# Fitting an antibody to a DUF2274 surface

How does a binder cover an oily patch that has charges around it? Burying leucines and aromatic rings is generally favorable, but a glutamate or arginine stripped of water needs a polar partner in return. This site on a bacterial DUF2274 domain-containing protein poses both problems to an antibody Fv. Nothing here is measured by experiment: the structures and the effects on binding are computational predictions.

Target sequence: MDVDETRPGEFRVTVSEGKSRSTHTVTVDPAYARRLGGDAVDAAALVRRSFEFLLEREPKESILGTFALPVIGRYFPEYEREIARRLGG

Starting antibody: VH: EVQLLESGGGLVQPGGSLRLSCAASGFTFSKYAMNWVRQAPGKGLEWVSSIFRSGDDTYYADSLKGRFTISRDNSKNTLYLQMNSLRAEDTAVYYCARSRFFYLDIWGQGTLVTVSS VL: QSVLTQPPSASGTPGQRVTISCTGTSSINLGGVDVSWYQQLPGTAPKLLIYGENPSPSGVPNRFSGSKSGTSASLAISGLRSEDFADYYCGTIDLTLFTHVFGGGTRLEIK

Predicted starting complex, target first:
């Protein structure tokens, strides 16, 4: 999985599984990232950990192609608690 | 086998009520958002309502607000649609559908609701 | 009415490639959101064909594919077959309001 910041607060995520790949565009508000991972949070790491969380639950083809990061918590109520734990650990 | 089976449709007079049910099997029902989509005879698909995993997070098409209530019982693997104050324009086949995010990946075969004097 | 516009019909002959368009309004920029496609064979329930831009969920042939450009999305069907006679719907979601919308549908005829 590759995570690249293509412009400030916007990330391209590429997920590869054998011969198939998916691409996703994710936006991250800095204040939201700090709320989850603290003042020194790496937004790219937050996005990577978020996709690891999603891929445990969904095939890459089901994951939204374009979304703001907080949308995950609407579909998965446990997301914010789980991702904060994974970032802090 | 993943299946959704709707029931509770039928003939009802204007102003009446019906409760639709959708029985789910072959998957962990509590892990998915669920939806109702309807199709009037000869017309296209119209999203009616969605309910997220816990049952507390519900959404409705603007044209239906206040008349329909979506609910779920995760212990019974069942989705519900309570329809009140029914009108002729509510006549449709009502489909139950499972979401992966917003993609409606599994559909039932539908139940017909006819609202007529 | 529908905020997603599809042509009401399309046609092709066996073996041909056709495309079905789905265009959003100014309030729905399809280039910036996911679009799904559904097939409804006569007398049956709809079936999901396309997740966003992924052409083949389980059980869907590779000859079905989806794409997006600007304010539009397209379903492409190559190698048309008589069993492709159906209605095709695009769908999307407003991720702020979590309201769903479908296009008006396109009837594909095989001649």
């Amino acid at each position: 999985m590759d995570v690249d910041e293509t412009r400030p607060g916007e990330f391209r995520v590429t997920v590869s599984e054998g011969k198939s790949r998916s691409t996703h565009t994710v936006t991250v508000d800095p204040a939201y990232a700090r709320r989850l991972g603290g003042d020194a949070v790496d937004a790219a790491a937050l996005v990577r950990r978020s996709f690891e969380f999603l891929l445990e639950r969904e095939p890459k083809e089901s994951i939204l192609g374009t979304f703001a990061l907080p949308v995950i918590g609407r579909y998965f109520p446990e997301y914010e608690r789980e991702i904060a734990r994974r970032l802090g650990g | 086998e993943v299946q959704l089976l709707e029931s509770g449709g039928g003939l009802v007079q204007p102003g009446g009520s019906l409760r639709l049910s959708c029985a789910a099997s072959g998957f962990t029902f509590s892990k998915y958002a669920m939806n109702w989509v309807r199709q009037a005879p000869g017309k296209g698909l119209e999203w009616v309502s969605s309910i997220f995993r816990s049952g507390d997070d519900t959404y409705y098409a603007d044209s239906l607000k206040g008349r329909f209530t979506i609910s779920r019982d995760n212990s019974k693997n069942t989705l519900y649609l309570q329809m009140n104050s029914l009108r002729a324009e509510d006549t449709a086949v009502y489909y139950c559908a499972r979401s992966r995010f917003f993609y409606l990946d599994i559909w039932g075969q539908g139940t017909l609701v006819t609202v007529s004097s | 009415q529908s905020v997603l516009t599809q042509p009401p019909s399309a046609s092709g002959t066996p073996g041909q490639r056709v495309t079905i368009s789905c265009t959003g309004t100014s309030s729905i920029n399809l280039g910036g959101v996911d679009v799904s496609w559904y097939q409804q064979l006569p007398g049956t329930a709809p079936k999901l064909l396309i997740y966003g831009e992924n052409p083949s969920p389980s059980g869907v042939p590779n000859r079905f594919s989806g794409s997006k450009s600007g304010t539009s999305a397209s379903l492409a069907i190559s190698g048309l077959r008589s069993e492709d006679f159906a209605d095709y719907y695009c769908g999307t979601i407003d991720l702020t309001l979590f309201t769903h919308v479908f296009g008006g549908g396109t009837r594909l005829e095989i001649k």

Numbering runs sequentially along each chain. Antibody residues are marked heavy or light, and unmarked residues belong to the target.

At the start, heavy Phe101 lies among Leu54, Ile63, Leu64, Tyr75 and Phe76. Around it, heavy Arg100 pairs with Glu58, heavy Arg53 with Glu78, and heavy Asp57 with Arg74. Each round makes one swap in the template, the best design so far, and is judged against it.

## The charged border

What happens when we change heavy Arg100 to Asn? The design is far inferior by the score, and the template stands. This CDR-H3 arginine forms a salt bridge with Glu58 and rests against Ser62. With asparagine, the complex cannot be modelled reliably, so we can only infer that a short, neutral amide fails to replace the charge pair.

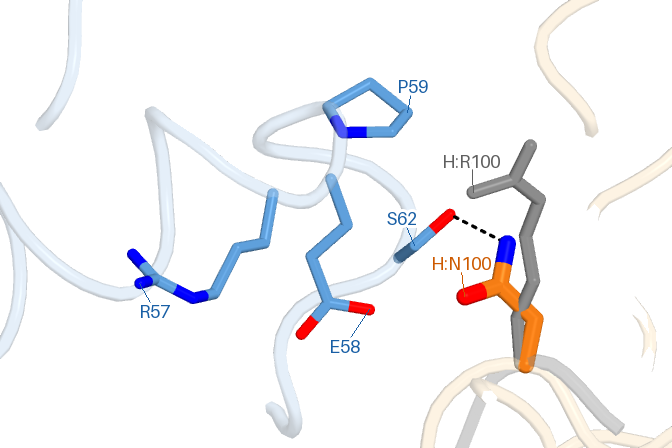
Heavy Arg100 to Asn, with the old side chain in gray, the new one in orange, and target Arg57, Glu58, Pro59 and Ser62 in blue. These views use one predicted model apiece and draw its polar contacts as dashes; the text follows the consensus of the predictions, so the two can differ.

What would you expect from light Phe98 to Glu? By the score it is far inferior, and it is dropped. The CDR-L3 ring lies against Arg74. Glutamate could in principle pair with that arginine, but no dependable binding arrangement emerges. Arginine also offers a flat face and a hydrocarbon stem, which may suit a ring better.

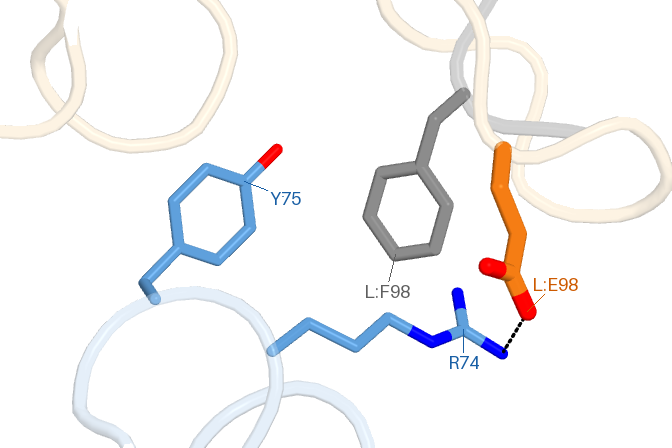
Light Phe98 to Glu, beside target Arg74 and Tyr75.

How does light Pro55 to Asn fare? It proves superior by the score and becomes the template. The CDR-L2 proline has no consistent contact with the target, whereas asparagine settles against Glu61. A polar amide is a reasonable neighbor for a carboxylate, though releasing proline's hold on the backbone could also contribute.

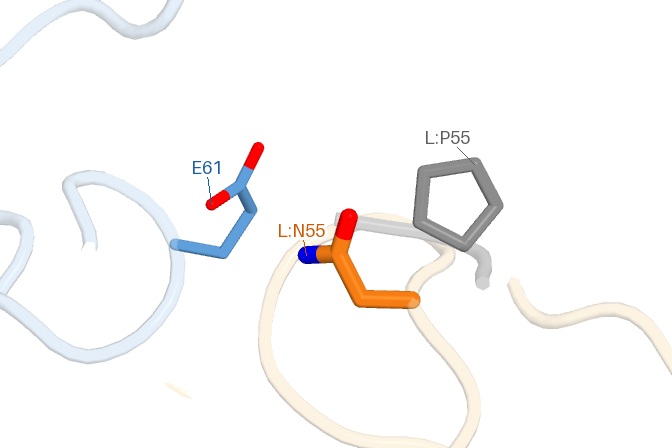
Light Pro55 to Asn, beside target Glu61.

## Along the stretch from Glu58 to Thr66

Does changing light Gly32 to Asp matter? The two designs are about level by the score, so glycine stays. Both residues only graze Thr66 from CDR-L1. The added carboxylate probably remains in water, where it gains and costs little.

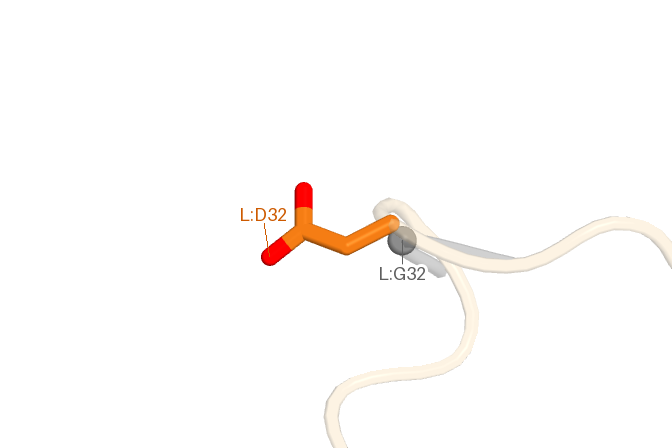
Light Gly32 to Asp, with no target residue near enough to be drawn.

And heavy Tyr103 to Ile? This swap is superior by the score and joins light Asn55 in the template. Tyrosine both touches Ser62 and hydrogen-bonds to it, while isoleucine keeps only the packing.

Elsewhere, heavy Ala33 gains packing and a backbone hydrogen bond with Tyr75, heavy Arg53 trades its hydrogen bond to the Tyr75 backbone for packing on that residue, and heavy Phe101 leaves Ser62. The smaller side chain may let the heavy chain settle differently around Tyr75. A lost hydrogen bond has to be weighed against what happens across the whole interface.

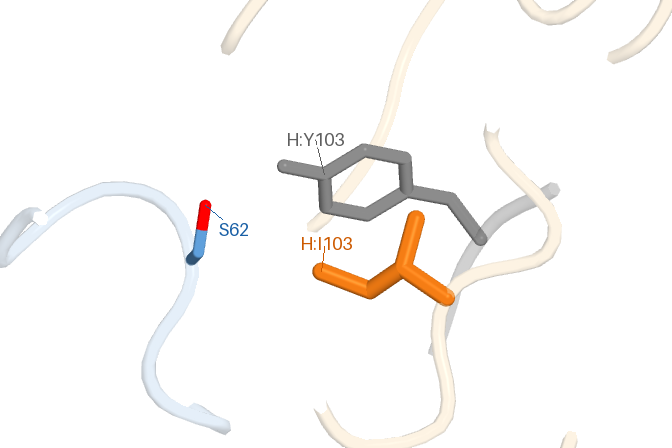
Heavy Tyr103 to Ile, beside target Ser62.

What if we change heavy Arg100 to Tyr? The result is far inferior by the score, so arginine remains. The template has its salt bridge to Glu58, while the variant cannot be placed on the target with confidence. Since a small amide and a large ring both fare badly, positive charge is the likely missing ingredient.

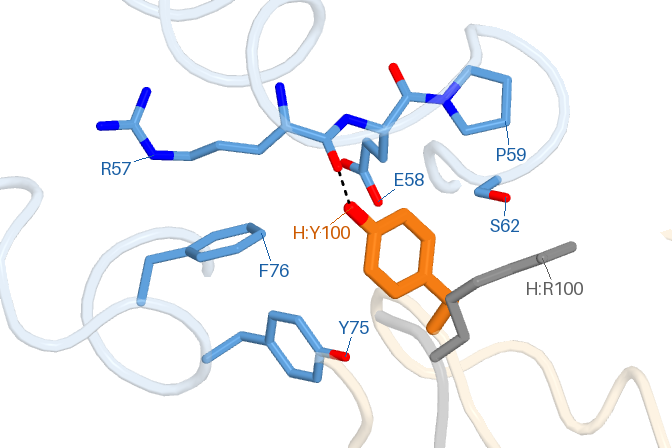
Heavy Arg100 to Tyr, among target residues including Glu58, Ser62, Tyr75 and Phe76.

What does light Gly32 to Pro do? It comes out roughly even by the score and is not kept. The glancing contact with Thr66 becomes a backbone hydrogen bond, but two contacts present in the template disappear: the bond from light Asp34 to the Thr66 backbone, and the packing of light Leu95 on Val71. Gains and losses may simply cancel.

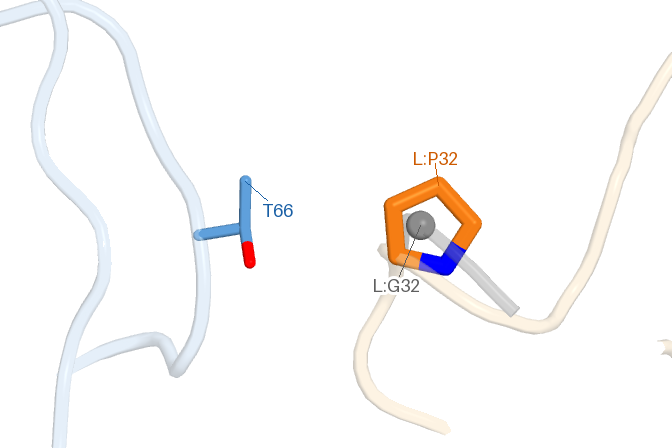
Light Gly32 to Pro, beside target Thr66.

## The nonpolar patch and its rim

How does the site respond to heavy Arg53 to Phe? The score rates it far inferior, and the template is unchanged. This CDR-H2 arginine lies against Tyr75 and Pro77 and forms a salt bridge with Glu78. Phenylalanine meets Tyr75 and Phe76 but has no charge to offer.

Heavy Ala33 also loses its hydrogen bond to Tyr75, heavy Phe101 its contact with Phe76, and light Asp34 its bond to Thr66. The new aromatic contact apparently cannot pay for the missing salt bridge and the disturbed fit.

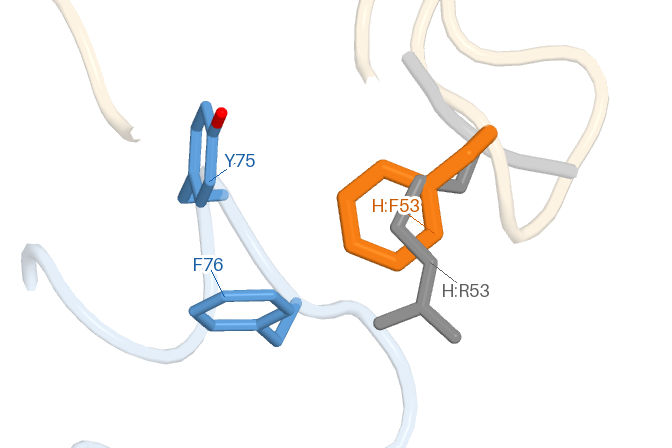
Heavy Arg53 to Phe near target Tyr75 and Phe76, with the old binder laid onto the new pose.

What follows from adding one hydroxyl, heavy Phe101 to Tyr? The design is far inferior by the score and is set aside. Phenylalanine sits among Leu54, Ile63, Leu64, Ile72, Tyr75 and Phe76, whereas tyrosine yields no trustworthy pose. The likely reason is that this oily pocket lacks either room for a hydroxyl or a partner to replace the water it gives up.

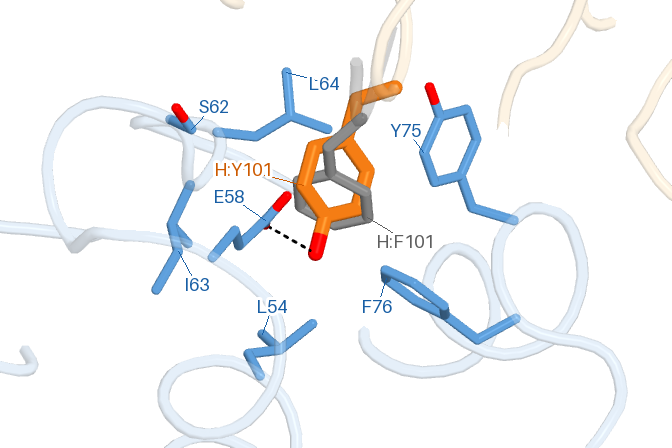
Heavy Phe101 to Tyr, among target residues including Leu54, Ile63, Leu64, Tyr75 and Phe76.

What about light Leu95 to Val? It is inferior by the score, so leucine stays. From CDR-L3, leucine reaches Leu64, Phe67 and Val71. Valine merely brushes Leu64, Thr66 and Val71, and the light Asp34 bond to Thr66 is lost. Both side chains are nonpolar, which points to reach and shape as the difference.

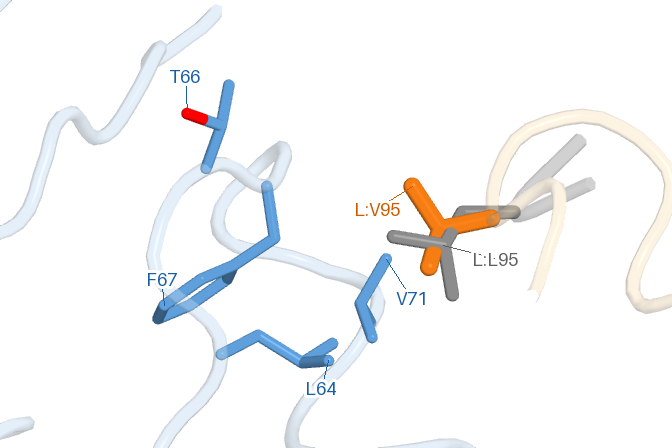
Light Leu95 to Val, with target Leu64, Thr66, Phe67 and Val71.

Where would you place heavy Ser99 to Thr? By the score it is inferior to the template, and we keep serine. Serine's backbone hydrogen-bonds to Tyr75, while threonine hardly meets that residue. Heavy Ala33 loses both its bond and its packing with Tyr75, and heavy Arg53 loses its packing there too, although heavy Arg100 gains contact with Pro59. The extra methyl group seems to upset the arrangement around Tyr75, so even a backbone contact can depend on the side chain.

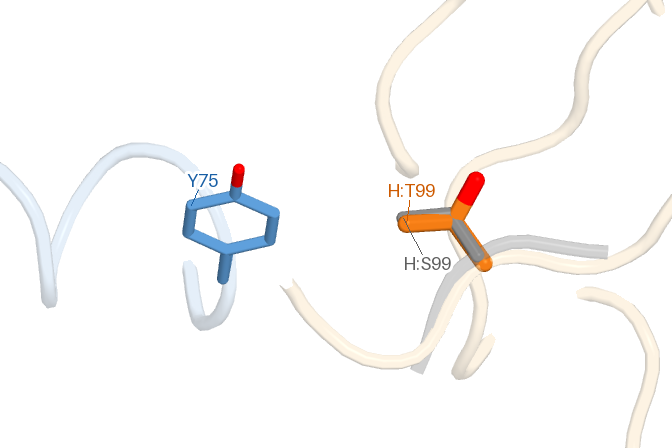
Heavy Ser99 to Thr, beside target Tyr75.

How does heavy Phe102 to Leu compare? It is far inferior by the score and goes no further. The CDR-H3 ring spans Leu64, Val71 and Tyr75, but with leucine the antibody's position becomes uncertain. Oiliness alone appears insufficient, perhaps because bridging these residues takes a broad, flat surface.

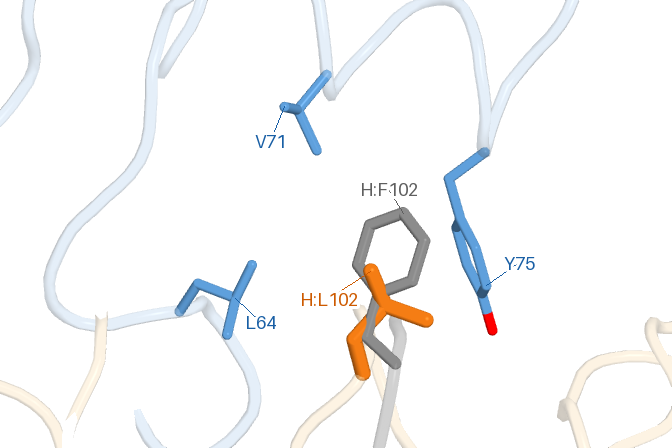
Heavy Phe102 to Leu, with target Leu64, Val71 and Tyr75.

What comes of heavy Arg53 to Ile? The variant is far inferior by the score, leaving arginine in place. Arginine supplies packing on Tyr75 and Pro77 along with a charge for Glu78, and the isoleucine design has no reliable structure to inspect. Poor results with both an aromatic and an aliphatic replacement suggest that the salt bridge matters.

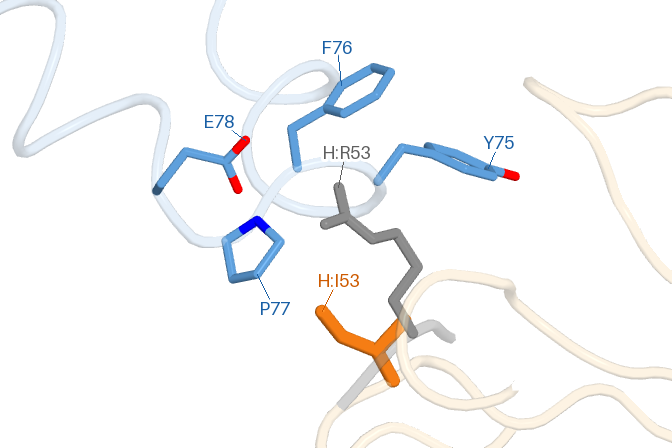
Heavy Arg53 to Ile, with target Tyr75, Phe76, Pro77 and Glu78.

## The CDR-L1 loop

What is the effect of light Leu30 to Ile? The score is essentially unchanged, and the template keeps leucine. Neither isomer holds a steady contact with the target, which probably explains the indifference. The light Asp34 bond to Thr66 disappears again, here without evident cost.

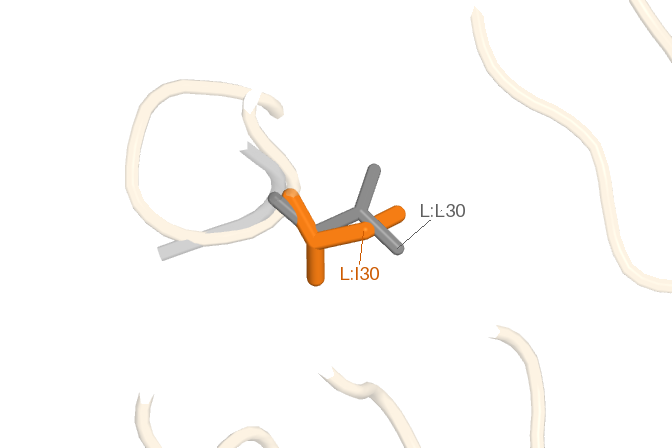
Light Leu30 to Ile, with no target residue close enough to show.

And light Gly32 to Asn? It is about equal by the score and is not adopted. Like glycine, asparagine only skims Thr66. With acidic, cyclic and amide side chains all making little difference, this position seems tolerant.

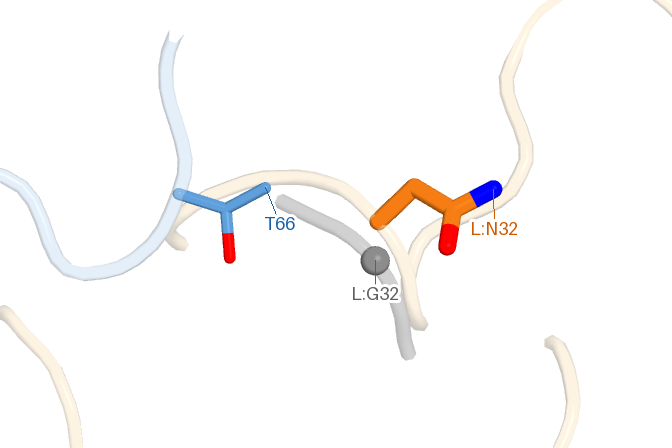
Light Gly32 to Asn, beside target Thr66.

## Around Arg74

What do you predict for light Phe98 to Val? It turns out far inferior by the score, so the ring is retained. In the current template, phenylalanine covers both Val71 and Arg74, while valine reaches only Arg74. New contacts from heavy Arg53 to Phe76 and heavy Arg100 to Pro59 evidently do not compensate. Together with the glutamate result, this suggests a need for a large nonpolar face.

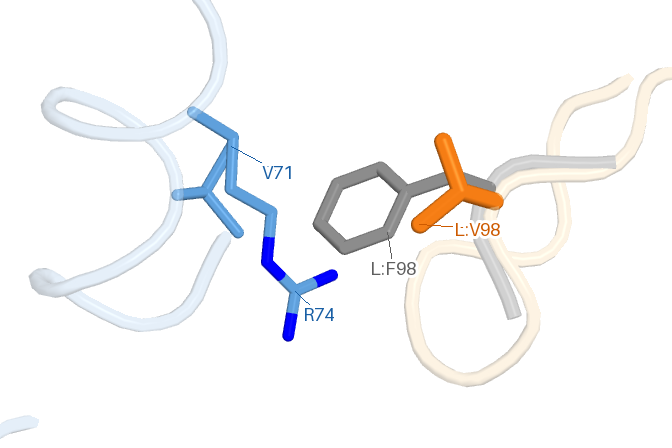
Light Phe98 to Val, with target Val71 and Arg74.

What happens with heavy Phe52 to Met? The swap is superior by the score and enters the template. The CDR-H2 ring rests on Arg74, whereas methionine makes only faint contact with Arg74 and Tyr75, and the light Asp34 bond to Thr66 is lost. A flexible side chain may be easier to accommodate, but the contacts do not explain the gain.

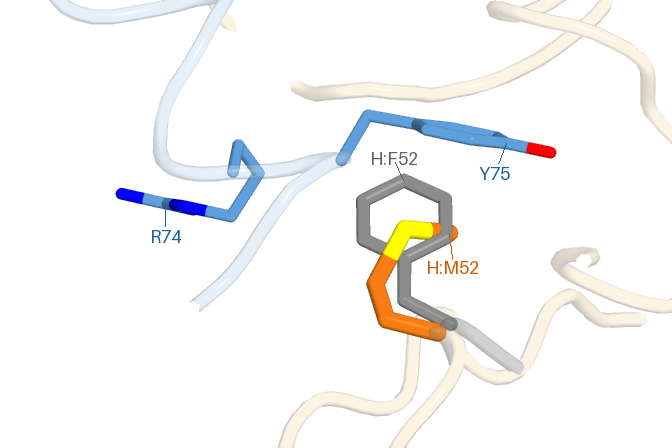
Heavy Phe52 to Met, with target Arg74 and Tyr75.

## The whole interface

The best design carries light Pro55 to Asn, heavy Tyr103 to Ile and heavy Phe52 to Met. It is far superior to the start by the score, and its interface is predicted with confidence.

Final antibody: VH: EVQLLESGGGLVQPGGSLRLSCAASGFTFSKYAMNWVRQAPGKGLEWVSSIMRSGDDTYYADSLKGRFTISRDNSKNTLYLQMNSLRAEDTAVYYCARSRFFILDIWGQGTLVTVSS VL: QSVLTQPPSASGTPGQRVTISCTGTSSINLGGVDVSWYQQLPGTAPKLLIYGENNSPSGVPNRFSGSKSGTSASLAISGLRSEDFADYYCGTIDLTLFTHVFGGGTRLEIK

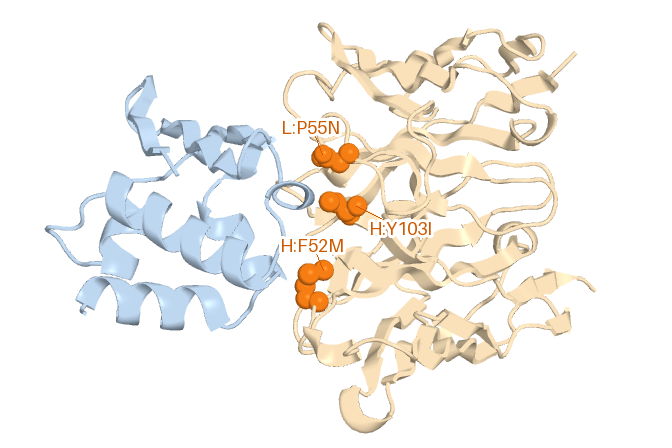
The whole final complex, with the target in pale blue, the binder in pale orange, and side chains that differ from the start as orange spheres.

So what does this target want from a binder? At the center, the predictions favor nonpolar side chains of the appropriate size: heavy Phe101 in the pocket by Leu54 and Phe76, heavy Phe102 across Leu64, Val71 and Tyr75, light Leu95 reaching Phe67, and light Phe98 over Val71 and Arg74. At the rim, they favor long, positive side chains, with heavy Arg100 meeting Glu58 and heavy Arg53 meeting Glu78.

Around Tyr75, the favored design keeps the small heavy Ala33 and heavy Ser99, whose backbones supply hydrogen bonds. The predicted gains come from the edges: an amide at light 55 beside Glu61, isoleucine at heavy 103 against Ser62, and methionine at heavy 52. The swaps tried at light 30 and light 32 offer little.

The predictions argue against neutralizing either arginine, adding a hydroxyl at heavy 101, branching the side chain at heavy 99, or shrinking the nonpolar residues that cover Leu64 and Val71.